Scientist: A loop methionine stands out at this site on (+)-neomenthol dehydrogenase from fabids, with a nanobody's hydrophobic side chains gathered around it.

The target: MHRWGSKETVVVVTGGNRGIGFEICRQLAGHGVTVVLTSRDESVGVESAKVLQEGGLMEVACHQLDILDPSSINQFADWLKENYGGLDILVSF

The starting nanobody: DVQLVESGGGLVQPGGSLRLSCAASESISGIPAMAWYRQGPGEQRELVAVIFSSGVASYADSVKGRFTISRDNAKNMVYLLMSNLRPEDTAVYYCNRRRGAPWGQGTQVTVSS

Backbone model:
Amino acid sequence: MHRWGSKETVVVVTGGNRGIGFEICRQLAGHGVTVVLTSRDESVGVESAKVLQEGGLMEVACHQLDILDPSSINQFADWLKENYGGLDILVSF
Amino acid sequence: DVQLVESGGGLVQPGGSLRLSCAASESISGIPAMAWYRQGPGEQRELVAVIFSSGVASYADSVKGRFTISRDNAKNMVYLLMSNLRPEDTAVYYCNRRRGAPWGQGTQVTVSS
């Protein structure tokens, strides 16, 4: 079953806490795509995701991710597999 | 996998209230979002409400202002308080995490005179 562009599609956005990344998260979630907003700083990511969630977007989660830190990557990958079964699309800046 | 058991459905008159319960077999505190879905006769399952691990809740337009989702992480419970029920709310209600768990049996809600 093709799942691209639906709420079953999982998109991970690096640097999703600000700028273009944040706007991409907002627009994708607004179309019902499941979005995992990631940021290097956990607290900033949580607050950014809250803004979207409080705005009524039902398809937004967040997690810490530092693409330069193997431990962070491994923890994120485990969390992602457990909660979403993986990802369909990665948007990296 | 977490197993989820729904309960609390029943027959209720229009304007009435029900509280649905969802018991989880293991801790839900680490699950980023828990949700209630419903499926009416001949319809597709639709998302009704979500509660995020942050505590933020969000609702489908059709139920906004009438339904309240909550979670009790200490008891591994998710709730859906339904008020001012209408005949179009008649459905089997399912609890789930957003991804990765098998669907339970659901709990039937019937709103009828």

How do they meet?

Colleague: Numbering each chain sequentially, that is target M58, against binder L47, V50 and F52. CDR2 also meets the target helix around Q53, CDR1 sits by target W79 and Y84, and the CDR3 arginines reach target glutamates. Structures and binding effects alike come from assessing computed models, not from measurement.

Scientist: With S58N in CDR2, would you expect a stronger or weaker binder?

Colleague: Stronger, by prediction. The serine hydrogen-bonds to the backbone of target G56. Asparagine instead bonds to the backbones of target Q53 and L57 and rests against G56 and M58, so its longer amide probably suits this loop better. S58N is carried forward.

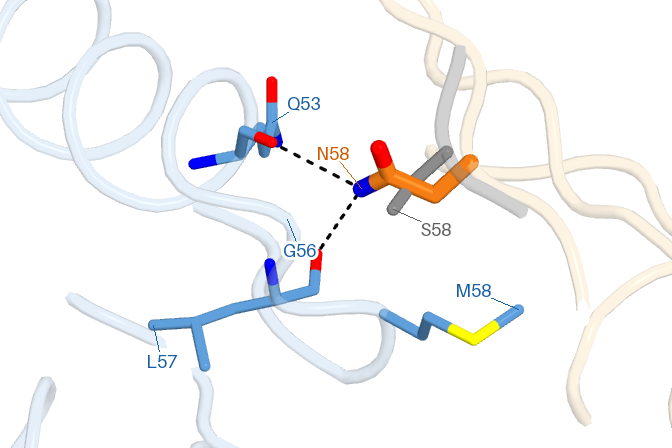
S58N, with the old side chain gray, the new one orange, and target Q53, G56, L57 and M58 blue. Throughout, dashed lines are the polar contacts of just the one model drawn; the description keeps to bonds found in a majority of the models.

Scientist: What does I31M in CDR1 do to predicted affinity?

Colleague: Nothing meaningful; it holds steady. Either side chain only grazes target N83, so there is probably little to gain. I31 stays.

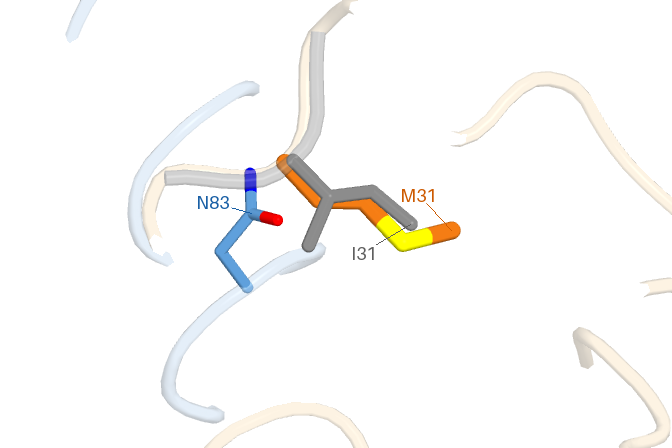
I31M beside target N83.

Scientist: I only have budget for mutants that improve binding. Does F52L qualify?

Colleague: It doesn't; predicted binding drops sharply. This CDR2 ring lies against target Q53 and M58, and the mutant cannot be placed reliably. Leucine is also hydrophobic, but may lack the broad, flat face needed here.

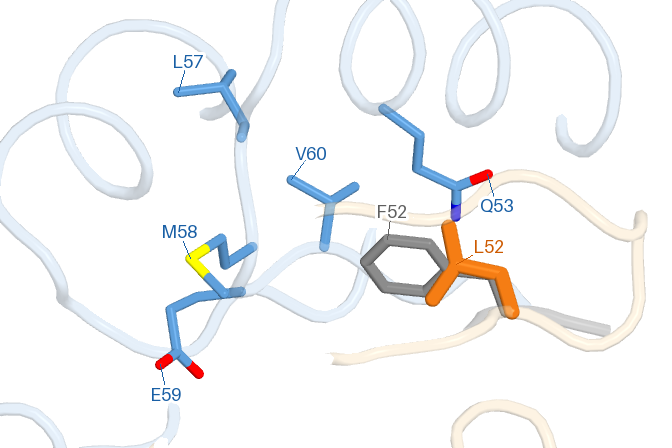
F52L laid onto the earlier design's pose, near target Q53, L57 and M58.

Scientist: Is the CDR2 mutant S54N a stronger or weaker binder than the running best?

Colleague: Weaker, as modelled. Both serine and asparagine hydrogen-bond to target Q53, so the contacts don't explain the loss.

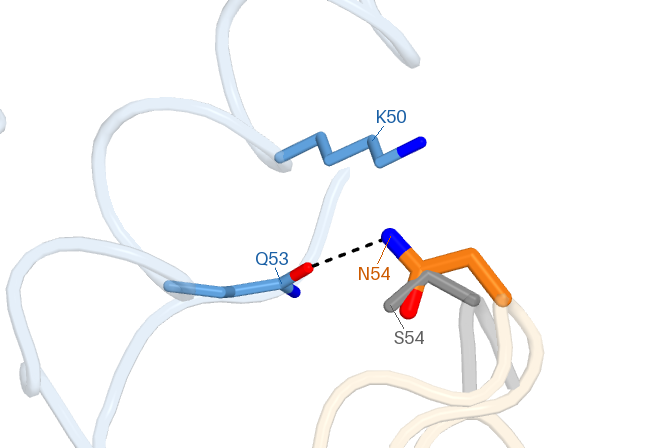
S54N with target K50 and Q53.

Scientist: Is S54T predicted to bind more strongly?

Colleague: Yes, it appears to. Threonine keeps the hydrogen bond to target Q53 and adds packing against V46, K50 and Q53, its extra methyl plausibly filling space along that helix. Elsewhere, binder G30 gains a backbone hydrogen bond to target W79, while binder N58 loses its bond to target L57. S54T joins S58N in the running best.

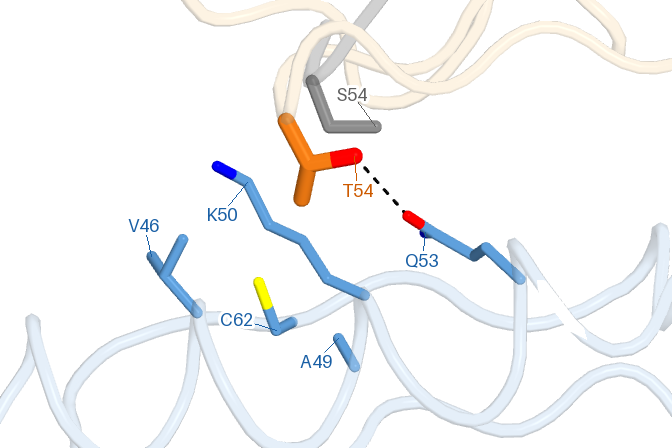
S54T among target V46, K50 and Q53.

Scientist: If R97K were made in CDR3, would you call the result stronger or weaker?

Colleague: Neither; predicted binding is comparable. Arginine hydrogen-bonds to target N83 and the E82 backbone, whereas lysine merely brushes them. Those bonds seem to add little, and R97 stays.

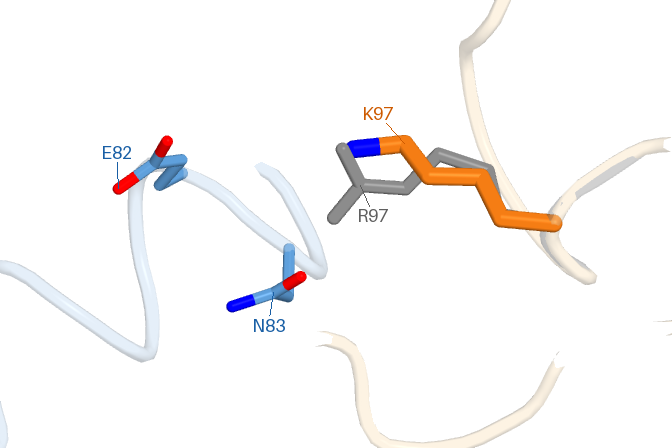
R97K beside target E82 and N83.

Scientist: What does T54W do to affinity?

Colleague: Lowers it greatly, in the prediction. Threonine nestles against target V46, K50 and Q53, but tryptophan yields no trustworthy bound arrangement. The indole is probably too large to sit so close to the helix.

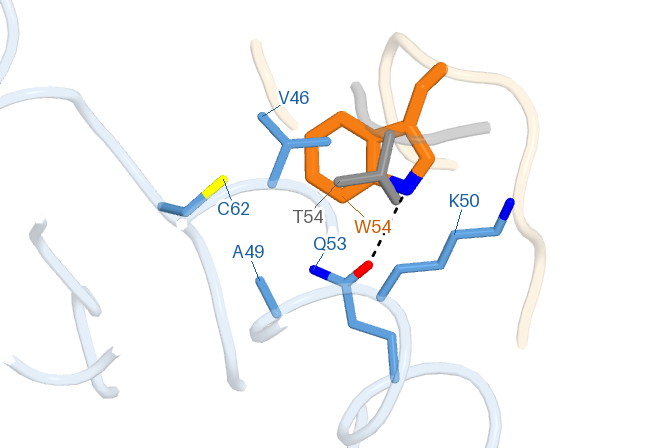
T54W with target V46, K50 and Q53.

Scientist: Does R97T earn a place in my budget?

Colleague: It doesn't; computed binding is flat. The short threonine gives up the bonds to target E82 and N83 and makes no lasting contact. Binder R99 also trades target T34 and Y84 for N83. Again, arginine looks dispensable at 97, though the running best keeps it.

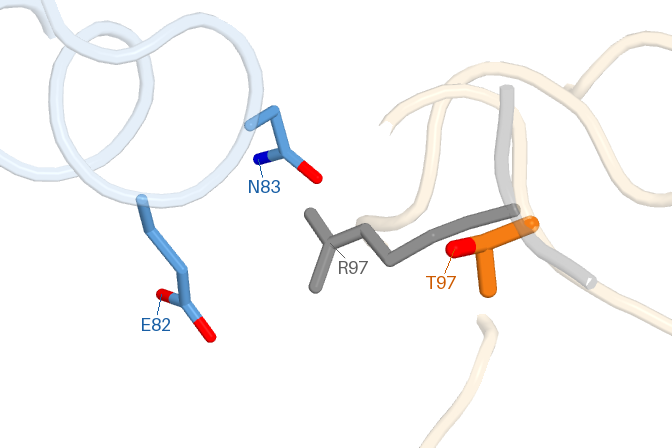
R97T near target E82 and N83.

Scientist: Is V56Y, in CDR2, stronger or weaker than the running best?

Colleague: Predicted to be far weaker. Valine lies against target K50, Q53 and E54. Tyrosine keeps Q53 and E54 but loses K50, and binder N58 loses its bond to the target Q53 backbone. The larger ring may disturb how CDR2 sits.

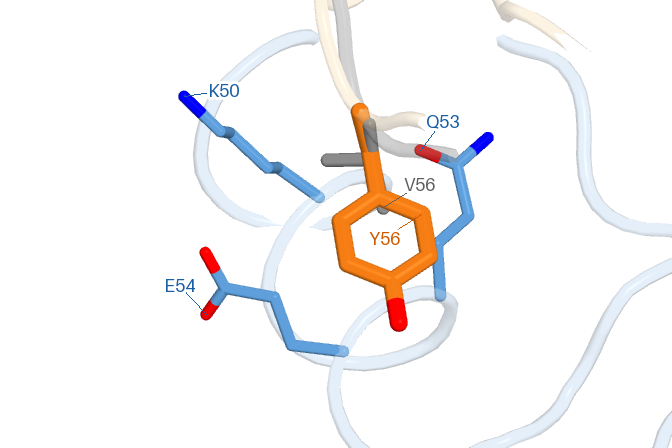
V56Y beside target K50, Q53 and E54.

Scientist: Is V56W predicted to bind more strongly?

Colleague: No, it appears to bind much more weakly. Valine's fit against the helix gives way to an uncertain placement of the nanobody. Together with tyrosine, this suggests there is little room for a large aromatic.

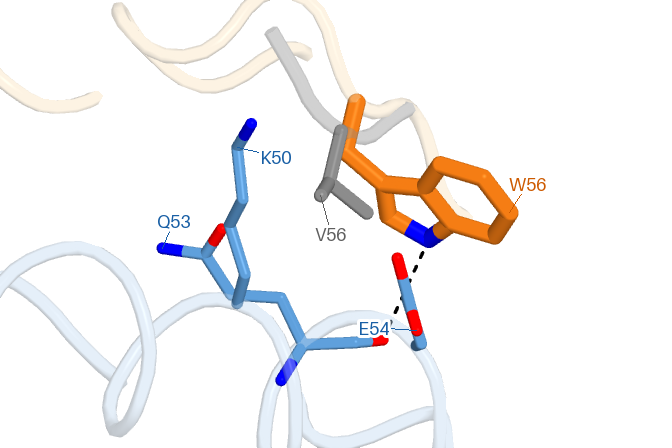
V56W beside target K50, Q53 and E54.

Scientist: Would P32L in CDR1 make a stronger or weaker binder?

Colleague: Much weaker, by prediction. Proline tucks against target A61, W79, N83 and Y84, and with leucine no dependable complex emerges. Proline's compact ring may both suit those aromatics and hold the loop in shape.

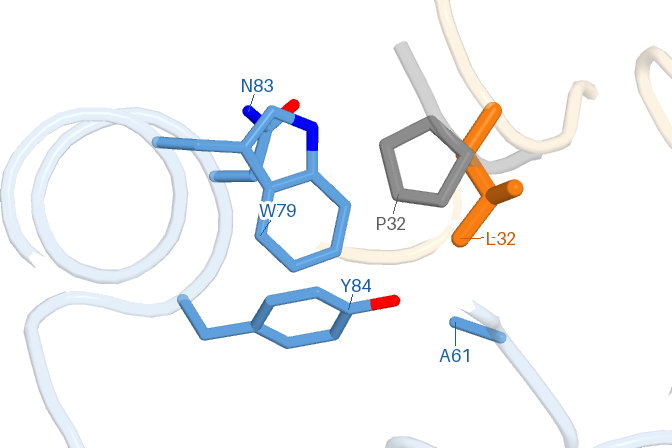
P32L among target A61, W79, N83 and Y84.

Scientist: What does R99D in CDR3 do to expected affinity?

Colleague: Lowers it. Arginine hydrogen-bonds to target T34 and the K7 backbone, and lies along E8, T34 and Y84. Aspartate only skims target N83 and Y84, and binder N58 loses contact with target M58. Shorter reach and a negative charge near target E8 are both plausible causes.

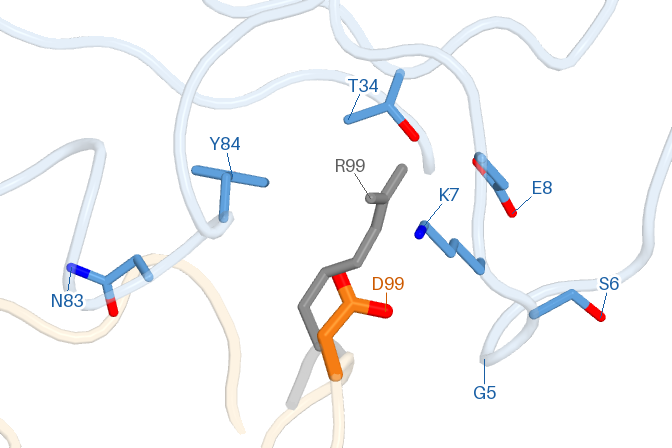
R99D with target K7, E8, T34, N83 and Y84.

Scientist: Does G30W in CDR1 qualify for my budget?

Colleague: It doesn't; predicted binding is level. The backbone hydrogen bond to target W79 persists and the new ring leans on W79, but that extra contact brings no evident benefit.

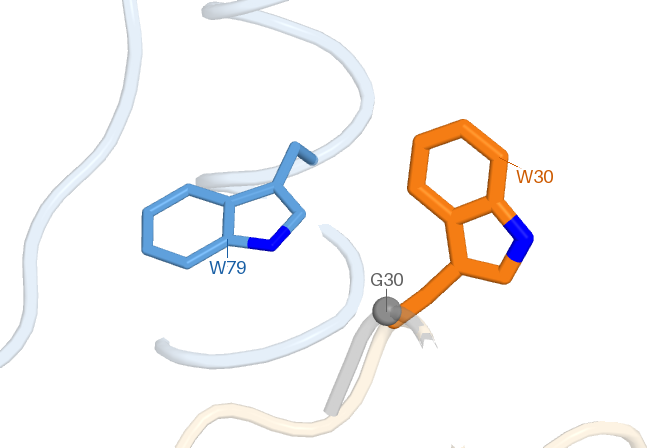
G30W beside target W79.

Scientist: Is G30F stronger or weaker than the running best?

Colleague: Neither; it is modelled about on par. Phenylalanine keeps the same backbone bond to target W79 and adds nothing. That bond needs no particular side chain, which may explain the tolerance. G30 stays.

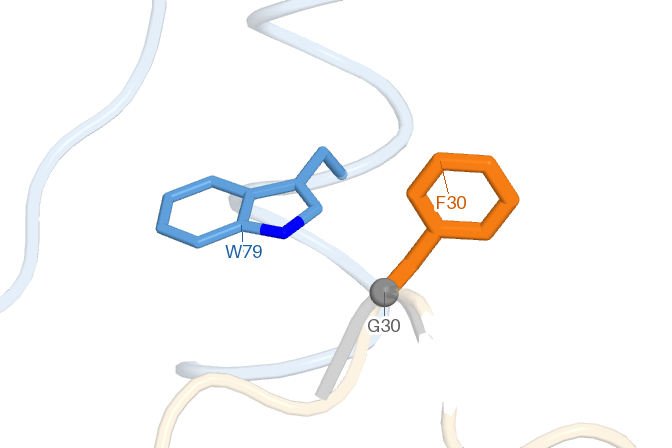
G30F beside target W79.

Scientist: Is P32R predicted to bind more strongly?

Colleague: No, far more weakly. Where proline fits against target A61, W79, N83 and Y84, arginine leaves the binding mode unresolved. Since leucine also fares badly, losing proline's shape is a likelier explanation than charge alone.

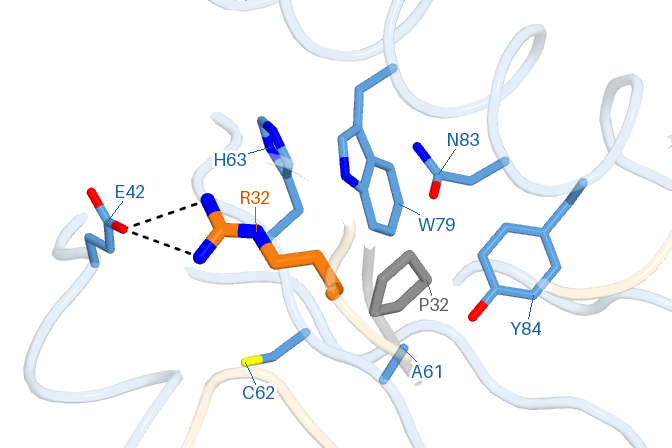
P32R among target A61, W79, N83 and Y84.

Scientist: With A33R in CDR1, would you expect a stronger or weaker binder?

Colleague: Stronger, as computed. Alanine has no consistent contact, while arginine hydrogen-bonds to the backbone of target M58 and forms a salt bridge with E59. The nanobody also shifts. Binder R98 leaves target E59 for E8 and the N83 backbone, and binder N58 regains its bond to target L57. Binder G30 and R99 lose their bonds to target W79 and T34, respectively. A long, positive side chain seems well matched to this acidic spot, though the shift may contribute. A33R is kept.

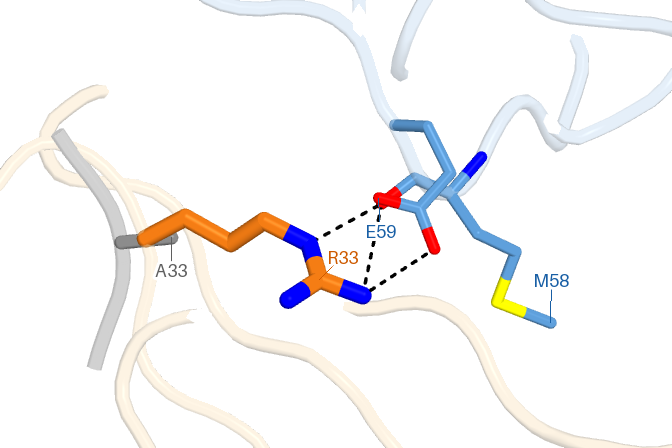
A33R with target M58 and E59.

Scientist: Which design is best overall?

Colleague: S58N+S54T+A33R, predicted to bind far better than the start, with a confidently modelled interface.

Its sequence: DVQLVESGGGLVQPGGSLRLSCAASESISGIPRMAWYRQGPGEQRELVAVIFSTGVANYADSVKGRFTISRDNAKNMVYLLMSNLRPEDTAVYYCNRRRGAPWGQGTQVTVSS

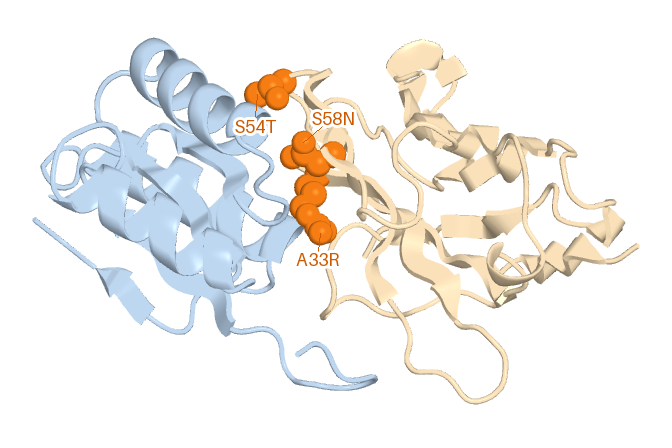
The whole final complex, with the target pale blue, the binder pale orange, and the side chains changed by S58N+S54T+A33R as orange spheres.

Scientist: So what does this target want from a binder?

Colleague: The predictions favor hydrophobic cover for target M58, from binder L47, V50 and an aromatic F52, and a proline at binder 32 against target W79 and Y84. Around these, they favor polar side chains that reach the target's backbone: asparagine at binder 58, and arginine at 33, which also pairs with target E59. Along the target's Q53 helix, they prefer small, branched residues, threonine at binder 54 and valine at 56.

The mutations at binder 30, 31 and 97 make little predicted difference, even when contacts come or go. In the binder, the predictions argue against leucine at 52, leucine or arginine at 32, asparagine or tryptophan at 54, large aromatics at 56, and aspartate in place of the arginine at 99.